# Mutating a nanobody at its interface with FliS

The starting design was a nanobody (VHH) modelled against a helical surface of FliS, a flagellar secretion chaperone from Bacillales.

Target sequence: MINSPYQKYQQSSVQTATSSQLVIMLYEGAIRFTKAGIEGIKKRNYEMANNNLKKAQAIIHELIASLNHNYEISKNLVVIYEYMLHLLIQSNVKKDEALANEVLEHLSELREAWKQAAKQSVGQLQTGAGSF

Starting nanobody: QVQLVESGGGLVQAGGSLRLSCAASGSLVGFYRMGWYRQAPGKQRELVAAINVLGIIEYADSVKGRFTLSRDNAKNTVYLQMNSLKPEDTAVYYCNVRRKIDYWGQGTQVTVSS

Predicted starting complex, target first:
């Protein structure tokens, strides 16, 4: 049935697009929790800050756990994700919103990059090059 | 602090090649969208090429197939290989990193003579 290099490429592109939508949802959730954590810090509601910053960390752990470490991009993503975990932990310990704002910066860059990847994969499918 | 240091500009004959380098401070390469813009006299600064955190590259239509952007995360450097240069490519080329605001290098002059 289907062992051509062209069809193998198409299957990978479709999986990437589906994976991009899931990853974007996780980034958006992490952004929401990080923003709520920042609001907790600003209002000196440290229960709110702690709960939301920990929820953001949990999403980053899910992102790390979902990586396929056979790909070069996963090595770069692990570095970024571990740095964001460090910032979230330190932001919560120090009640320092600047550290959490840096996490928002990285999450926003990642979200936009995955949106661009999803558009590129959908565009390939829609041009007829991939039949999907 | 963000520091971007460009090198590799110069004078070249039409059809020739140049390679621009941008050394970045800290661990910017691989963490942020980075690339090159150019500005010719009397014109607005325009995108030439940029690479995002996932390694996806965007090129201006006018340079596609002639220019190649790459990065080396270990050296904190982005490169622009410019082949088949035309007089229309004459401009000051600026390295850029996008964070909350755009940060720019000092610029490097590229002059392509006919």
């Amino acid at each position: 049935m289907i062992n051509s290099p062209y069809q193998k490429y198409q299957q990978s592109s479709v999986q990437t697009a589906t994976s991009s939508q899931l990853v974007i949802m996780l980034y958006e959730g992490a952004i929401r929790f990080t923003k709520a954590g920042i609001e907790g810090i600003k209002k000196r509601n440290y229960e709110m800050a702690n709960n939301n910053l920990k929820k953001a960390q949990a999403i980053i752990h899910e992102l790390i756990a979902s990586l396929n470490h056979n790909y070069e991009i996963s090595k770069n993503l692990v570095v970024i994700y571990e740095y964001m975990l460090h910032l979230l932990i330190q932001s919560n310990v120090k009640k320092d919103e600047a550290l959490a704002n840096e996490v928002l910066e990285h999450l926003s860059e990642l979200r936009e990059a995955w949106k661009q990847a999803a558009k590129q994969s959908v565009g390939q499918l829609q041009t007829g090059a991939g039949s999907f | 602090q963000v520091q971007l240091v460009e090198s590799g500009g110069g004078l070249v004959q039409a059809g020739g090649s140049l390679r621009l380098s941008c050394a970045a401070s800290g661990s910017l390469v691989g963490f942020y969208r980075m690339g090159w813009y150019r500005q010719a006299p009397g014109k607005q600064r325009e995108l030439v090429a940029a690479i995002n955190v996932l390694g996806i590259i965007e090129y201006a239509d006018s340079v596609k197939g002639r220019f190649t952007l790459s990065r080396d995360n270990a050296k904190n450097t982005v490169y622009l290989q410019m082949n088949s240069l035309k007089p229309e490519d004459t401009a000051v080329y600026y390295c850029n990193v996008r964070r909350k605001i755009d940060y720019w290098g000092q610029g490097t002059q590229v002059t392509v003579s006919s």

All structures and effects described here came from computational prediction, not measurement. Residues are numbered sequentially along each chain, not by an antibody scheme.

In CDR1, Phe31 lay against the target's Val79, Ile80, Tyr83 and His106, while Tyr32 touched and hydrogen-bonded to that histidine. In CDR2, Asn52 met target Ala113 and hydrogen-bonded to Gln116. Val53 rested on the target's Glu109 and Leu110, Leu54 on its Ile73, Leu77, Ala113 and Trp114, and Ile56 on its Gln116 and Ala117. In CDR3, Arg98 and Arg99 formed salt bridges with target Glu109 and Glu105 respectively, and Lys100 also touched Glu105.

Each variant was made from and compared with the reference, the best design up to that point.

## Asn52Thr and Ile56Ser

Together, these CDR2 mutations sharply reduced predicted binding. The variant could not be placed confidently on the target. Threonine lacks the amide that reached target Gln116, and serine offers little of isoleucine's nonpolar surface to Gln116 and Ala117. Either loss could have mattered.

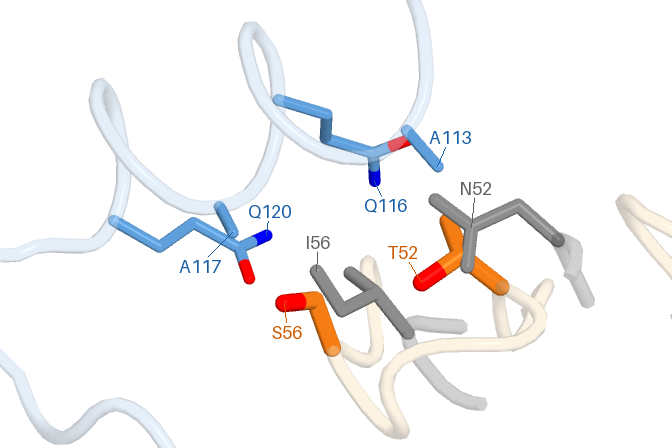
Asn52Thr and Ile56Ser near target Ala113, Gln116, Ala117 and Gln120, with old side chains gray, new ones orange and target residues blue. Here and below, any dashes link polar atoms that lie close in one sampled model; the discussion ignores those that don't recur across predictions.

## Asn52Gln

With Asn52Gln alone, computed binding went down steeply. Glutamine kept the amide but held neither target Ala113 nor Gln116. The nanobody shifted: Val29 and Tyr32 gained contacts, while Phe31 left target Ile80 and His106, and Val53 left Leu110. One extra methylene apparently put the amide out of register.

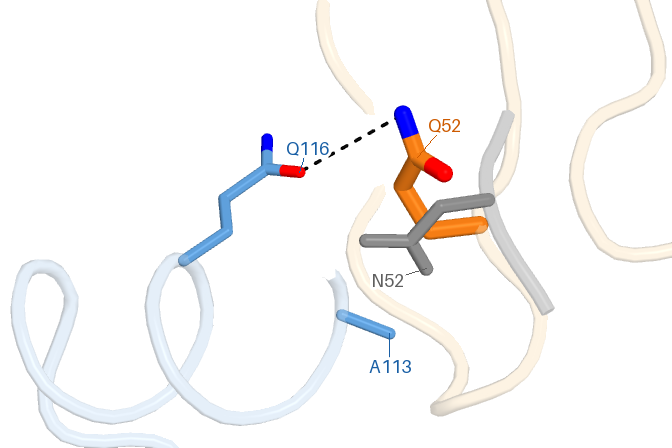
Asn52Gln beside target Ala113 and Gln116.

## Phe31Ala and Tyr32Lys

Predicted binding was reduced by this CDR1 pair. Ala31 only grazed target Ile80, where phenylalanine had covered a broad patch. Lys32 kept a hydrogen bond to target His106, touched Ile80 and formed a salt bridge with Glu109. However, the pose moved, Asn52 lost its contacts and Arg99 lost its salt bridge. The new charge pair seemingly could not offset the missing aromatic packing.

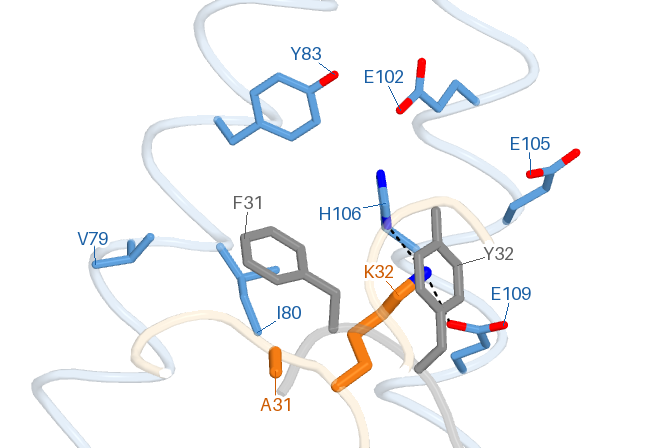
Phe31Ala and Tyr32Lys among target Val79, Ile80, Tyr83, Glu102, Glu105, His106 and Glu109.

## Gly30Met and Arg99Phe

Combining Gly30Met in CDR1 with Arg99Phe in CDR3 caused a large drop in computed binding. Gly30 had brushed target Ile80, and methionine found no lasting partner. Phe99 lay against target His106 but gave up the salt bridge to Glu105, while Leu28 gained contact with target Tyr83. Removing a positive charge beside an acidic patch was a plausible cause, though not an isolated one.

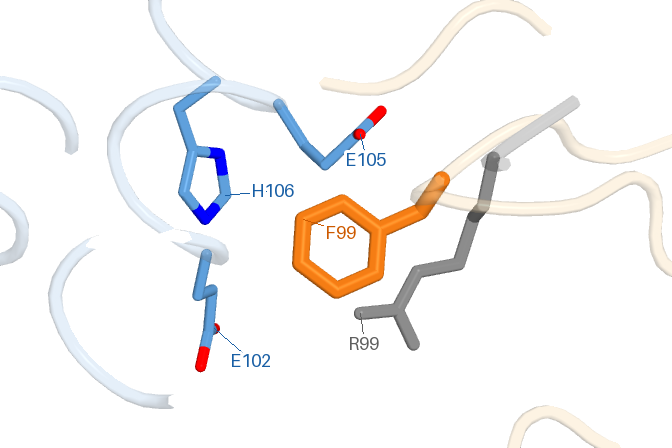
Arg99Phe near target Glu102, Glu105 and His106.

## Asn52Ile

Asn52Ile left predicted binding greatly reduced. No reliable pose emerged. Isoleucine is close to asparagine in size, but it branches near the backbone and its side chain cannot hydrogen-bond to target Gln116. Nonpolar contact with Ala113 was probably not all this position needed.

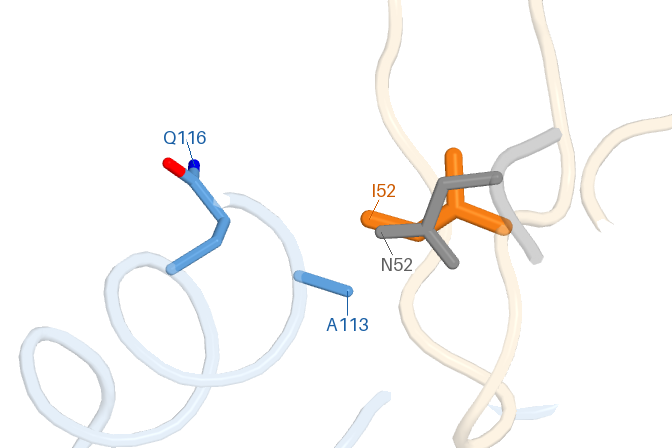
Asn52Ile next to target Ala113 and Gln116.

## Val53Thr

Computed binding went down with Val53Thr in CDR2. Threonine stayed against target Glu109 but lost Leu110, and new contacts from the nanobody's Leu28, Tyr32 and Ile56 did not compensate. Threonine has valine's shape with a hydroxyl replacing one methyl, so the target leucine likely favored a fully nonpolar neighbor.

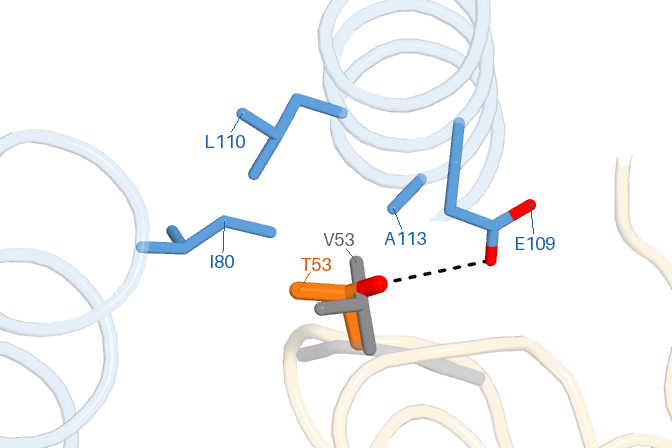
Val53Thr with target Ile80, Glu109, Leu110 and Ala113.

## Tyr32Trp and Ile57Thr

Pairing Tyr32Trp in CDR1 with Ile57Thr in CDR2 improved predicted binding. Tryptophan gave up the hydrogen bond to target His106 but spread across Glu105, His106 and Glu109. Its larger ring can cover both a histidine and the aliphatic stems of glutamates. Position 57 had no stable target contact before or after, which suggested a role for tryptophan without proving it. Both mutations entered the reference.

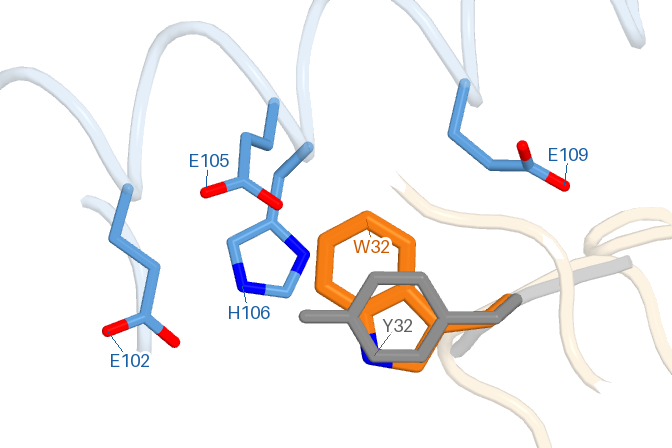
Tyr32Trp near target Glu102, Glu105, His106 and Glu109.

## Leu54Glu

Predicted binding fell drastically with Leu54Glu in CDR2. Leucine had nestled against target Leu77, Ala113 and Trp114, whereas the glutamate variant had no trustworthy placement. A carboxylate entering this hydrophobic pocket would shed water without gaining a countercharge, a likely reason for the loss.

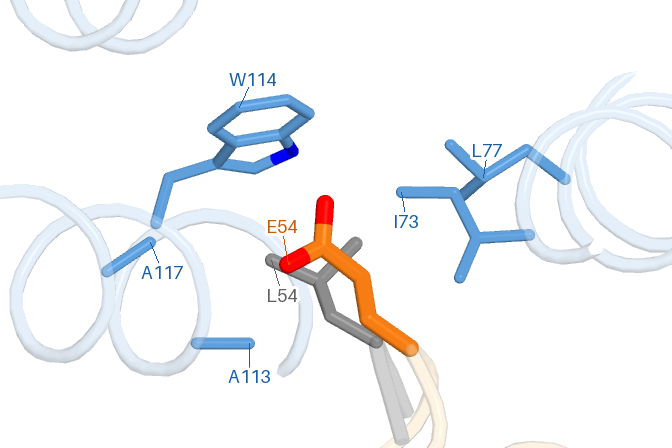
Leu54Glu laid onto the earlier design's pose, among target Ile73, Leu77, Ala113, Trp114 and Ala117.

## Gly30Arg

Computed binding went up with Gly30Arg in CDR1. In the reference, glycine had made a backbone hydrogen bond to target Asn76. Arginine also hydrogen-bonded to Asn76 and lay along Asn76, Val79 and Ile80, while Phe31 relinquished Val79. A long aliphatic stem with a polar tip appeared to suit this mixed surface. The variant became the reference.

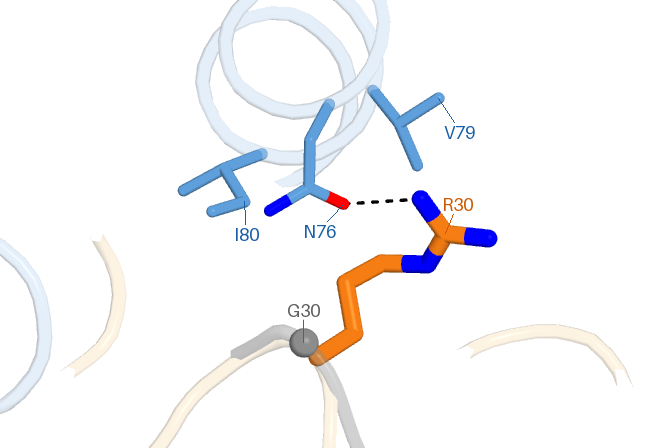
Gly30Arg beside target Asn76, Val79 and Ile80.

## Arg33Lys and Leu54Tyr

Arg33Lys in CDR1 and Leu54Tyr in CDR2 together brought a large reduction in predicted binding. The model could not settle on a pose. Arg33 had bonded to target Glu109 through its backbone, which lysine could also do. Tyrosine brought a bulky ring and a hydroxyl to the pocket formed by target Ile73, Leu77, Ala113 and Trp114, making it the likelier cause.

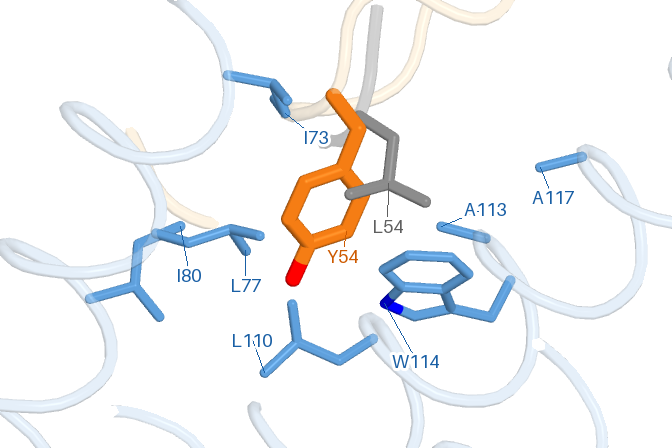
Leu54Tyr laid onto the earlier design's pose, with target Ile73, Leu77, Ile80, Leu110, Ala113, Trp114 and Ala117.

## Phe31Arg

Phe31Arg reduced predicted binding. Arginine still reached target Tyr83 and His106 but lost Ile80, and neighboring Arg30 no longer lay against target Asn76. A flat guanidinium group can stack with aromatic rings, yet it was probably a poor substitute for a phenyl ring on this largely nonpolar patch.

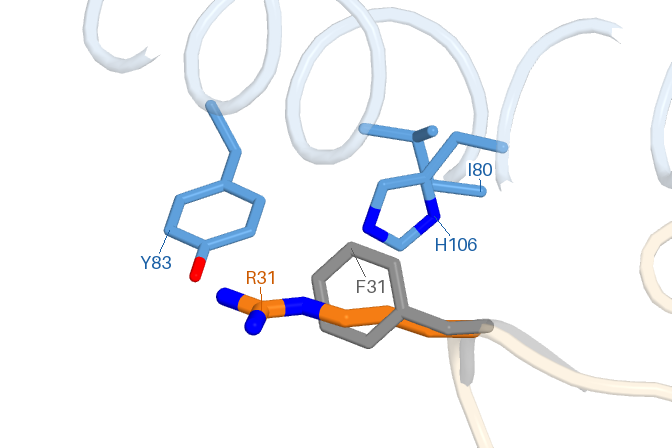
Phe31Arg near target Ile80, Tyr83 and His106.

## Leu54Phe

Computed binding went down markedly with Leu54Phe. The ring touched the same target residues as leucine: Ile73, Leu77, Ala113 and Trp114. In CDR1, though, Arg30 lost packing against target Asn76 and Val79, and Phe31 left Tyr83 for Asn76 while Leu28 reached Tyr83. The pocket may have admitted the larger side chain only at a cost to the fit elsewhere.

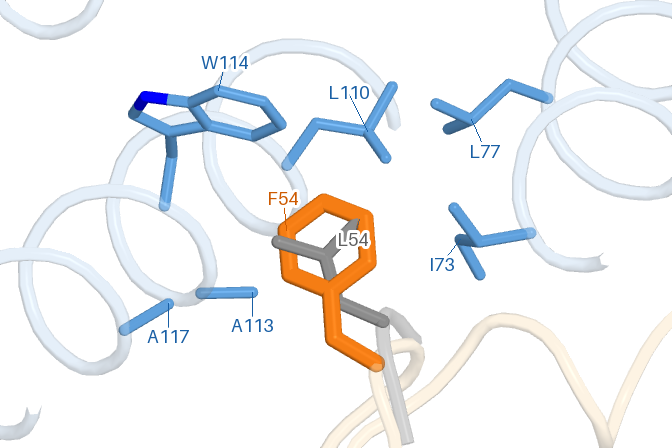
Leu54Phe among target Ile73, Leu77, Leu110, Ala113, Trp114 and Ala117.

## Leu28Ile and Arg33Lys

Predicted binding was improved by these conservative CDR1 mutations. Neither residue at position 28 held a lasting target contact, and Lys33 kept the backbone bond to target Glu109. In CDR2, Glu58 gained a hydrogen bond to target Gln116. The local contacts did not explain the gain, and neither mutation could be credited alone. Both were carried forward, and the tolerance of Lys33 here cast further suspicion on Leu54Tyr in the earlier pair.

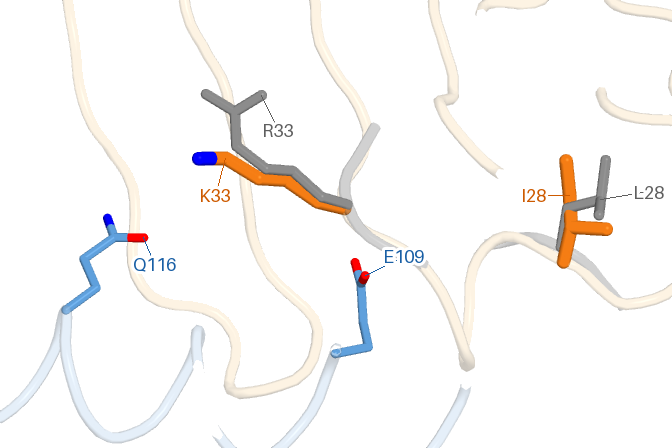
Leu28Ile and Arg33Lys, shown with target Glu109 and Gln116.

## Ile56Arg

Ile56Arg in CDR2 sent computed binding far down. Isoleucine had rested on target Gln116 and Ala117, but arginine only skimmed Gln120. The nanobody moved, and Arg30 traded its hydrogen bond to target Asn76 and its packing on Val79 and Ile80 for a salt bridge with Glu102. Val29 reached target Val79 and Tyr83. Compact nonpolar packing at position 56 probably helped hold the original orientation.

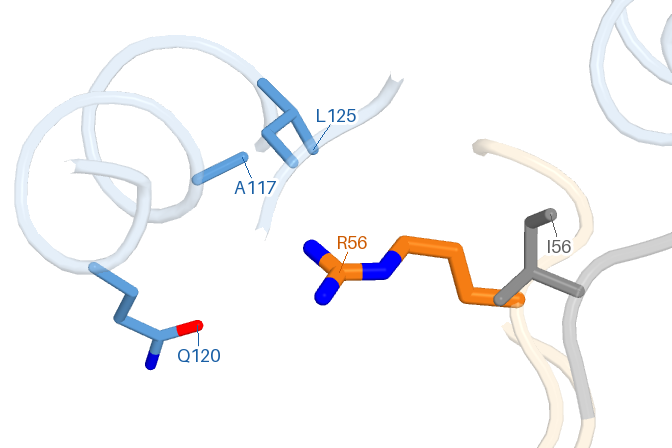
Ile56Arg with the old binder laid onto the new pose, near target Ala117, Gln120 and Leu125.

## Phe31Leu

With Phe31Leu, predicted binding was strongly reduced. Leucine retained contact with target Ile80, Tyr83 and His106. Arg30 lost Ile80, and the nanobody's framework Asn73 lost its hydrogen bond to target Asn76, which gained backbone bonds from Arg30 and Val53. These changes hardly explained so large an effect, although the results with alanine, arginine and leucine were all consistent with a preference for an aromatic ring.

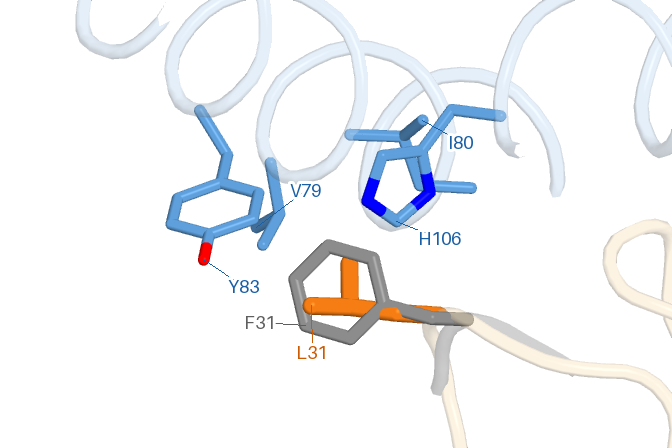
Phe31Leu beside target Val79, Ile80, Tyr83 and His106.

## Asn52Tyr

A steep fall in computed binding followed Asn52Tyr. No dependable pose was found. Tyrosine can hydrogen-bond, but its hydroxyl sits far beyond the reach of asparagine's amide. As with threonine, glutamine and isoleucine, the geometry seemed unsuited to meeting target Ala113 and Gln116 together.

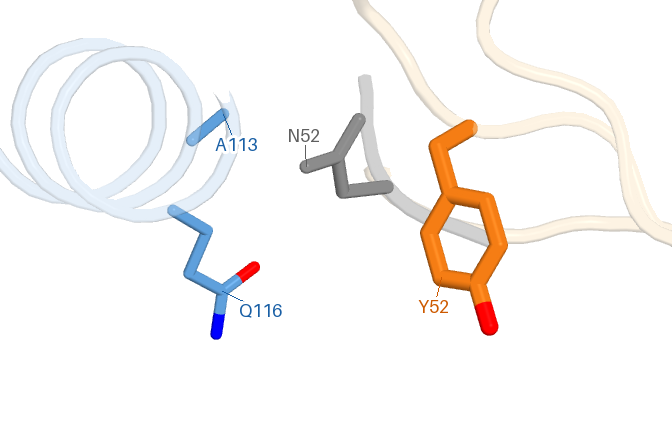
Asn52Tyr near target Ala113 and Gln116.

## Glu58Leu

Glu58Leu in CDR2 greatly reduced predicted binding. Leucine could not replace the hydrogen bond to target Gln116 and found no stable contact. The pose shifted, taking Phe31 off target Ile80, Tyr83 and His106, despite new contacts from Val29, Val53 and Arg98. This peripheral polar bond may have helped position the whole nanobody.

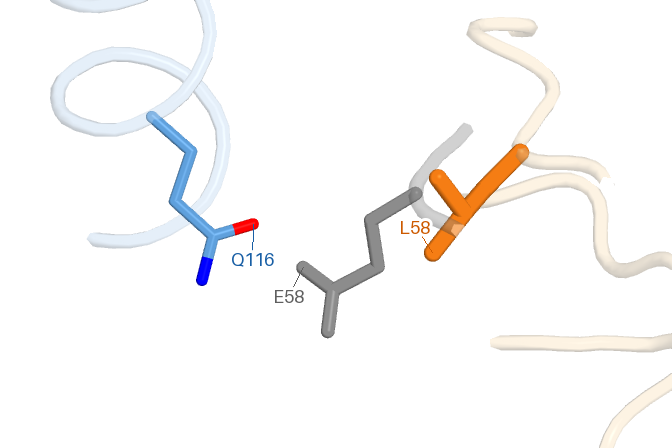
Glu58Leu beside target Gln116.

## The final design

The best design overall carried Leu28Ile, Gly30Arg, Tyr32Trp, Arg33Lys and Ile57Thr. Its interface was modelled with confidence, and its predicted binding was greatly improved over the start.

Final nanobody: QVQLVESGGGLVQAGGSLRLSCAASGSIVRFWKMGWYRQAPGKQRELVAAINVLGITEYADSVKGRFTLSRDNAKNTVYLQMNSLKPEDTAVYYCNVRRKIDYWGQGTQVTVSS

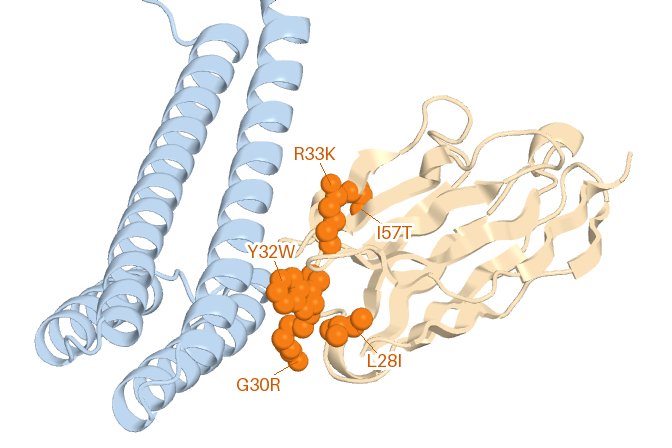
The whole final complex, with the target pale blue, the binder pale orange and side chains that differ from the start as orange spheres.

## What the predictions favored against FliS

In CDR2, the predictions favored closely fitted nonpolar side chains: Leu54 in the target pocket of Ile73, Leu77, Ala113 and Trp114, Val53 against Leu110, and Ile56 against Gln116 and Ala117. Beside them, the short amide of Asn52 and the carboxylate of Glu58 hydrogen-bonded to target Gln116.

In CDR1, they favored the aromatic Phe31 on target Ile80, Tyr83 and His106, and the long, polar-tipped Arg30 along Asn76, Val79 and Ile80. The broad ring of Trp32 covered target Glu105, His106 and Glu109, though it was introduced only in a pair. In CDR3, the positive charges of Arg99 and Lys100 complemented target Glu105.

The changes to avoid, on these predictions, were charge or aromatic bulk at position 54, polar residues at 53 and 56, loss of the ring at 31, a nonpolar residue at 58 and any tested replacement of Asn52. Merely touching the same target residues did not preserve computed binding, and new salt bridges did not rescue a displaced pose.